Student: The target is a DUF3990 domain-containing protein from Lachnospiraceae: MSKFKIKNTIYHGTIADIDNIDLTAGRGYKDFGKGFYLAYDKAQSIGIINKNYKIALKRKYSNITKNLYAFDTSQNELEKCKVKVFNSADIEWLDFILMCRKSSDTPHDFDVVIGPTADDDTSLCLNMYSEGVYGSVGSEEAKQTLLRNLEVENLGTQVFIGTKKGLSILCNKRRVDI

The starting antibody Fv, numbered sequentially along each chain, is: VH: QVQLQESGPGLVKPSETLSLTCTVSGGGASVGGKAWGWIRQPPGKGLEWIGSIDEDLRTYYNPSLKSRVTISVDTSKNQFSLKMNSMTAADTAVYYCARLLEDERGDSVEAVNWIFRYWGQGTLVTVSS VL: QSALTQPPSVSGAPGQRVAISCTGSSANKKPLNPVHWYQQLPRTAPKLLIYGNKFRPSGVPDRFSGSQSGTSASLVITGLQPEDEADYFCQSLDSNLKANVFGTGTKVTVL

Modelled complex:
Amino acid sequence: MSKFKIKNTIYHGTIADIDNIDLTAGRGYKDFGKGFYLAYDKAQSIGIINKNYKIALKRKYSNITKNLYAFDTSQNELEKCKVKVFNSADIEWLDFILMCRKSSDTPHDFDVVIGPTADDDTSLCLNMYSEGVYGSVGSEEAKQTLLRNLEVENLGTQVFIGTKKGLSILCNKRRVDI
Amino acid sequence: QVQLQESGPGLVKPSETLSLTCTVSGGGASVGGKAWGWIRQPPGKGLEWIGSIDEDLRTYYNPSLKSRVTISVDTSKNQFSLKMNSMTAADTAVYYCARLLEDERGDSVEAVNWIFRYWGQGTLVTVSS
Amino acid sequence: QSALTQPPSVSGAPGQRVAISCTGSSANKKPLNPVHWYQQLPRTAPKLLIYGNKFRPSGVPDRFSGSQSGTSASLVITGLQPEDEADYFCQSLDSNLKANVFGTGTKVTVL
């Protein structure tokens, strides 16, 4: 944590209208665990909205809307949290996201995790890995192939918040134009 | 590695119903919670997707065939099946079962961009009187 | 009519480069969905060769590569080997037909 500086404003894109953040409302089997996800890049949040909107239409859910929220961050509150930061998408990062994607909950005790995440275009690679397409699951060859195919320089940075203490880093919630 | 084996009759009379079964084995393989499909290839010709069943048991059929096709899963036998009614000589083909994966970047709400990851050896079905 | 058109055949000497095109039938209005490629050796089942336009499964040599742009996709084989003599099929989702379609197929002959 010591020299890490979080971006001042981060975004959450959703097809729901949120009043209060409910950490239990998210689904498991995600890159950093079950919790609340925000993106550094506004465009990445818009992409997440569009993906989830398409899925909801396919599943014939009603009363869905496209909502983009901006939040300011508190560096002081972040320094009070247990934080994991991945500066790059390397093997350590890969092992972490693979562990989290196997779990229906959060298999770690970090309040906040910050780092690259797989997006819509790269989740196929993760699925192909788990299906053994790159070789034996868990082998170094399969992991190196997966890491190469993720094209890690193109991954956006997200902030995962897994605890109420971690939510204290967010302030000045506002809806913004898509 | 997962293995797929088609079984069923090699000869079917016109107007009859074809029933094929694909047995999934090897590598701790389970048919449940996964996507499966059927493809056919007339002798000396190209490949035609027949239909698929996804991990939620939703079925997807080639519109040119869908009135005649039923795909189902039997988890107790670790098998999935194809039933095709009203067979004609034009249906003579090698029939393949396959393990499918989805490419989520497909631009349709109603249809899935399938990847045919693992194929069975194929079984020839001849429609003749 | 097929929704994905491939040349009927291509040939090359060992060591050479061959390319196989896969072209959508709709006139240049919609980009292709992600394209997958299959190799079918004589009297065998097809085998997945390339998926998602460009990715190789384990066991597929790096001399096979794929790309997609607009209404067309391409499979390139460099360093052509005798064992590459086979039929090659592209495949994708046709959103208008709401069907997965295979290309017309290309026979690769190694001279």

Tutor: All structures and binding effects here come from prediction, with no laboratory measurement behind them.

Student: Is heavy D107->T / light S58->V good or bad for predicted binding?

Tutor: Bad. In the starting design, our reference, heavy D107 grazes target K54, while light S58 in CDR-L2 lies against target Y134 and hydrogen-bonds to target V133, backbone to backbone. The variant cannot be placed reliably, so its contacts offer no explanation.

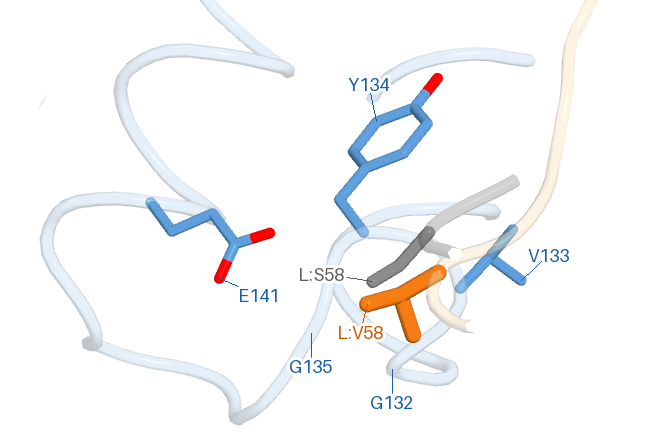
Light S58->V near target V133, Y134 and G135, with the old side chain gray, the new one orange and target residues blue. Here and below, any dashes link polar atoms that lie close in one sampled model; the discussion ignores those that don't recur across predictions.

Student: Which way does predicted binding move with heavy R105->H / heavy D107->T / light S58->V?

Tutor: Downward. The added mutation shortens heavy R105, a CDR-H3 residue resting against acidic target D121, and largely removes its charge. The pose is again uncertain, so histidine's own effect is unknown.

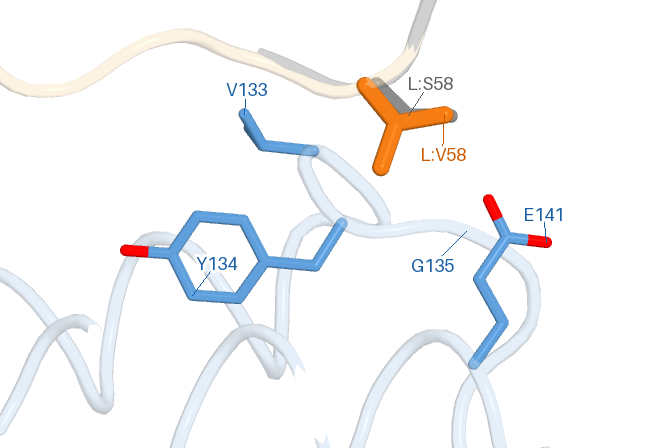
Light S58->V beside target V133, Y134 and E141.

Student: Is heavy L101->G / heavy D107->Y / heavy Y118->M predicted to outperform the reference?

Tutor: No, it underperforms, with no dependable pose. Heavy D107 and Y118 make only glancing contacts in the reference, but heavy L101 sits against target M128 and E131. Glycine removes that hydrophobic side chain, a plausible cost.

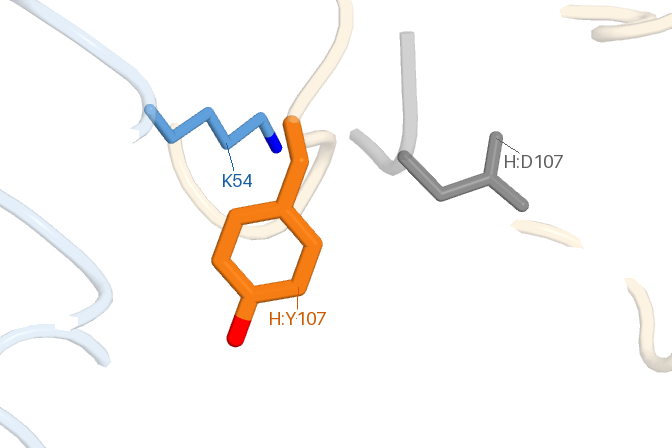
Heavy D107->Y near target K54, overlaid on the reference pose.

Student: Where does heavy Y60->G / heavy D107->R / light Y51->W land in the predictions?

Tutor: Below the reference, and its placement is unclear. Heavy Y60 has no stable contact to lose, though arginine at heavy 107 could repel target K54. Light Y51, a framework residue, nestles against target L124, M128 and Y134 and hydrogen-bonds to Y134. Tryptophan is bulkier and lacks its hydroxyl.

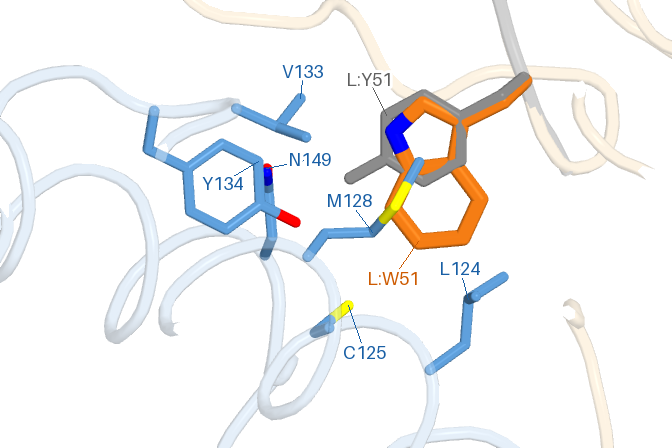
Light Y51->W among target L124, M128 and Y134, overlaid on the reference pose.

Student: Will heavy R105->A / heavy G106->P let the binder engage more strongly?

Tutor: No, less strongly, by prediction. In the reference, heavy R105 meets target D121 and the backbone of heavy G106 hydrogen-bonds to target K54. Proline restricts the backbone and might distort this loop, but no trustworthy pose confirms that.

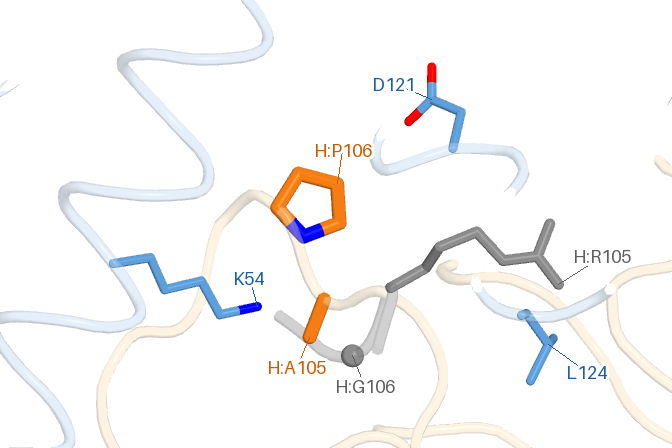
Heavy R105->A / heavy G106->P near target K54, D121 and L124.

Student: Is light Y51->W / light S58->M good or bad for modelled binding?

Tutor: Bad. Both mutations enlarge residues that touch target Y134. Crowding is possible, but the binder's position is too uncertain to tell.

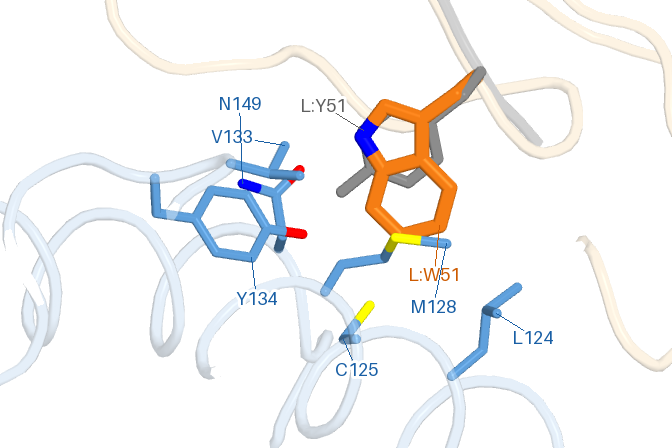
Light Y51->W beside target L124, M128 and Y134.

Student: Which direction does computed binding take with heavy D103->Y / light S58->T?

Tutor: Downward. Heavy D103 only brushes target L124, and threonine could in principle keep the backbone bond from light 58 to target V133. The old contacts don't explain the drop, and the new ones are unresolved.

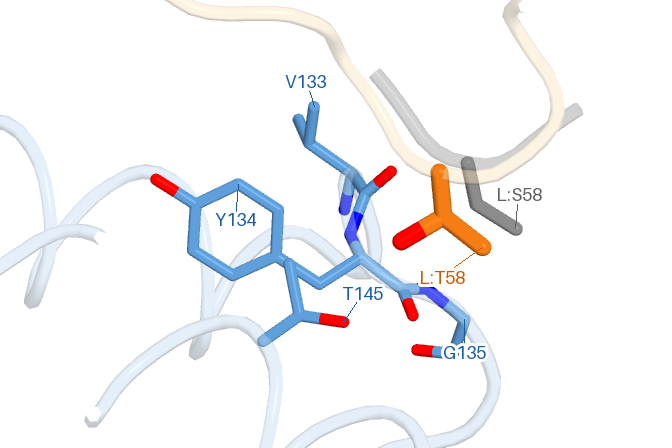
Light S58->T near target V133 and Y134, overlaid on the reference pose.

Student: Does light Y51->K / light P57->T outperform the reference in the predictions?

Tutor: No, it underperforms and has no convincing placement. Lysine replaces the ring that covers target L124 and M128, while polar threonine replaces the proline resting on target V133. Either may cost hydrophobic contact.

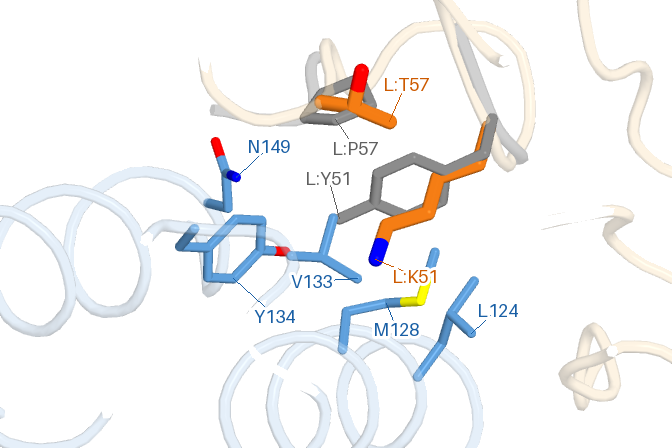
Light Y51->K / light P57->T near target L124, M128, V133 and Y134, overlaid on the reference pose.

Student: Where is heavy D103->Y / light F55->L predicted to land?

Tutor: Below the reference. Light F55 in CDR-L2 lies against target C125 and N149, and leucine offers less surface. The pose is unreliable, however, and the tyrosine at heavy 103 could equally be responsible.

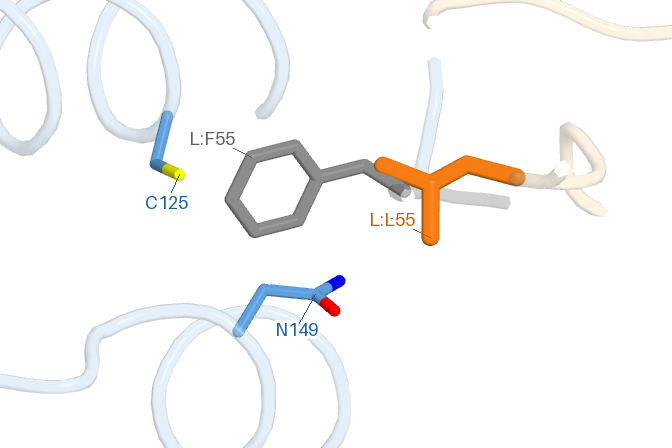
Light F55->L beside target C125 and N149.

Student: Will heavy D56->Y / heavy R117->I give stronger predicted engagement?

Tutor: Yes, much stronger, and this becomes the reference. In CDR-H2, heavy D56 has no lasting contact, whereas tyrosine leans on target R59 and hydrogen-bonds to it. In CDR-H3, heavy R117 touches only target V133, whereas isoleucine also reaches M128 and E131. A compact hydrophobic side chain probably suits this largely nonpolar patch, though the two mutations share the credit.

Heavy L101 also gains target L124 and N127, and heavy Y118 bonds to the backbone of target V133. Heavy R105 leaves target D121, and light F55 leaves target C125.

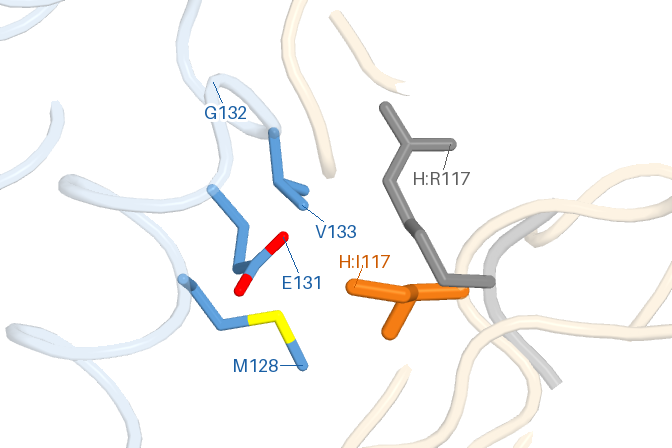
Heavy R117->I beside target M128, E131 and V133.

Student: Is heavy R58->N / light Y51->E / light S58->V good or bad for predicted binding?

Tutor: Good, and all three are carried forward. Heavy R58 skirts target K58 and R59, so neutral asparagine may relieve repulsion, although it makes no firm contact here. Light E51 still touches target L124 and M128 and hydrogen-bonds to Y134, but loses the ring's packing against Y134.

Light V58 keeps the backbone bond to target V133, trading serine's hydrogen bond to target E141 for packing against G135 and E141. Valine also appears in earlier losing variants, so its value may depend on context. Elsewhere, light K54 gains a salt bridge to target E153, and heavy Y56 loses target R59.

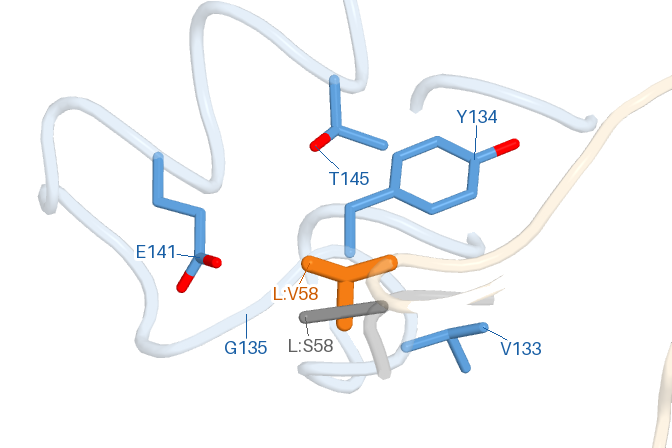
Light S58->V beside target V133, Y134, G135 and E141.

Student: Which way does modelled binding move with heavy G106->F / heavy I117->T / light P57->L?

Tutor: Sharply downward. Heavy F106 loses glycine's backbone bond to target K54 and finds no replacement. Heavy T117 keeps target M128 but loses E131 and V133, consistent with that site preferring a larger hydrophobic group. Light L57 still touches target V133, while light E51 loses its hold on target L124 and Y134. No single mutation can be blamed.

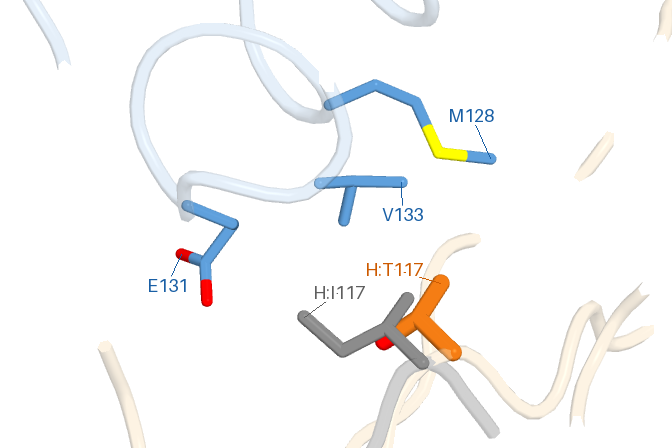
Heavy I117->T near target M128, E131 and V133.

Student: Is heavy D107->T / light E51->Y expected to outperform the reference?

Tutor: Yes, it does, and becomes the new reference. Restored light Y51 regains packing against target Y134 while keeping the hydrogen bond and the contacts with L124 and M128. Heavy T107 merely grazes target K54, so the ring is the likelier contributor, though it isn't tested alone. Heavy Y56 now lies against target K58 and R59, and heavy N58 bonds to the backbone of target K58.

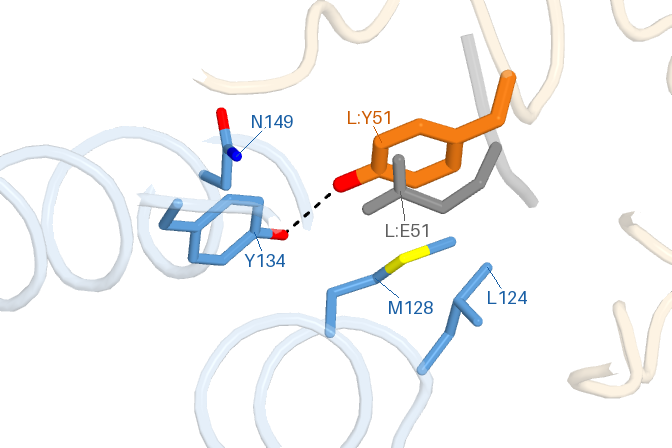
Light E51->Y among target L124, M128 and Y134.

Student: Where does heavy N58->Y / heavy Y118->W / light Y51->R land in the predictions?

Tutor: Below the reference. Heavy Y58 loses asparagine's hydrogen bonds to target K60 and the K58 backbone. Heavy W118 keeps the bond to the backbone of target E131 but trades the one to V133 for packing. Light R51 gains a salt bridge to target D121 and keeps L124, yet gives up M128 and Y134. The new charge pair apparently cannot offset the combined losses.

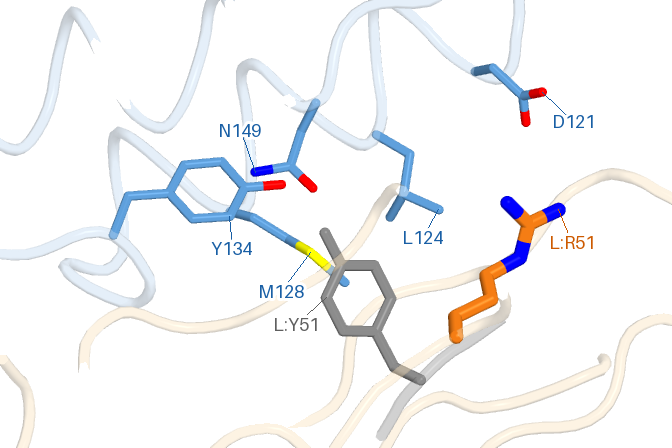
Light Y51->R near target D121, L124, M128 and Y134.

Student: Will heavy L101->V / heavy S108->W / heavy Y118->N let the binder engage more strongly?

Tutor: No, it is predicted to bind less strongly. Shorter heavy V101 keeps target M128 and E131 but no longer reaches L124 or N127. Heavy W108, like serine, only skims target K54. Heavy N118 loses tyrosine's packing against target E131 and its bonds to the E131 and V133 backbone. Lost reach at heavy 101 and 118 is a plausible cause.

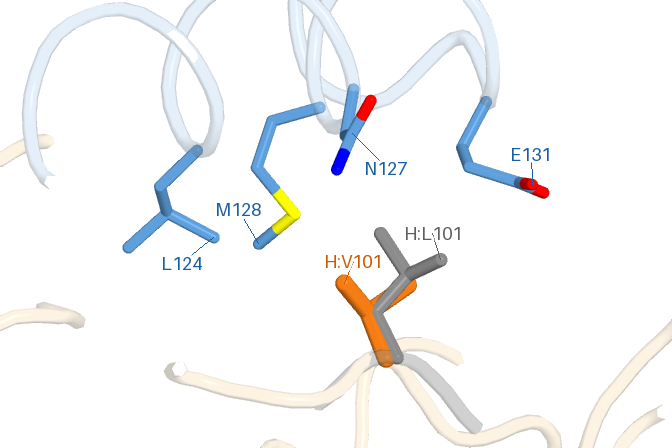
Heavy L101->V near target L124, N127, M128 and E131.

Student: Which design is best overall?

Tutor: The one carrying heavy D56->Y / heavy R58->N / heavy D107->T / heavy R117->I / light S58->V, with light Y51 restored. It has a confidently modelled interface and is predicted to bind far better than the start: VH: QVQLQESGPGLVKPSETLSLTCTVSGGGASVGGKAWGWIRQPPGKGLEWIGSIDEYLNTYYNPSLKSRVTISVDTSKNQFSLKMNSMTAADTAVYYCARLLEDERGTSVEAVNWIFIYWGQGTLVTVSS VL: QSALTQPPSVSGAPGQRVAISCTGSSANKKPLNPVHWYQQLPRTAPKLLIYGNKFRPVGVPDRFSGSQSGTSASLVITGLQPEDEADYFCQSLDSNLKANVFGTGTKVTVL

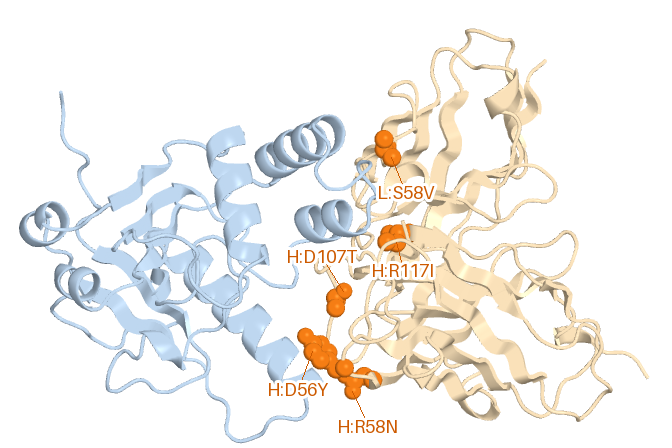
The final complex, with the target pale blue, the binder pale orange and side chains that differ from the start as orange spheres.

Student: What does this target want from a binder?

Tutor: The predictions favor hydrophobic cover over target L124, M128 and V133, supplied by heavy L101, I115 and I117 and light P57. They favor tyrosine at light 51, combining packing with a hydrogen bond to target Y134, and at heavy 118, bonding to the target backbone. Light V58 pairs backbones with target V133, and light F55 covers target N149 and V152.

Around that core, they favor complementary charges: heavy R99 with target E131, heavy E102 with target K54 and K58, and heavy E104 with target K51. Near target K58, R59 and K60, neutral heavy Y56 and N58 supply packing and hydrogen bonds.

They disfavor shrinking heavy 101, 117 or 118, replacing heavy G106 with a rigid or bulky residue, and putting tryptophan or a positive charge at light 51. Each of these is tested only alongside other mutations, so these preferences remain inferences.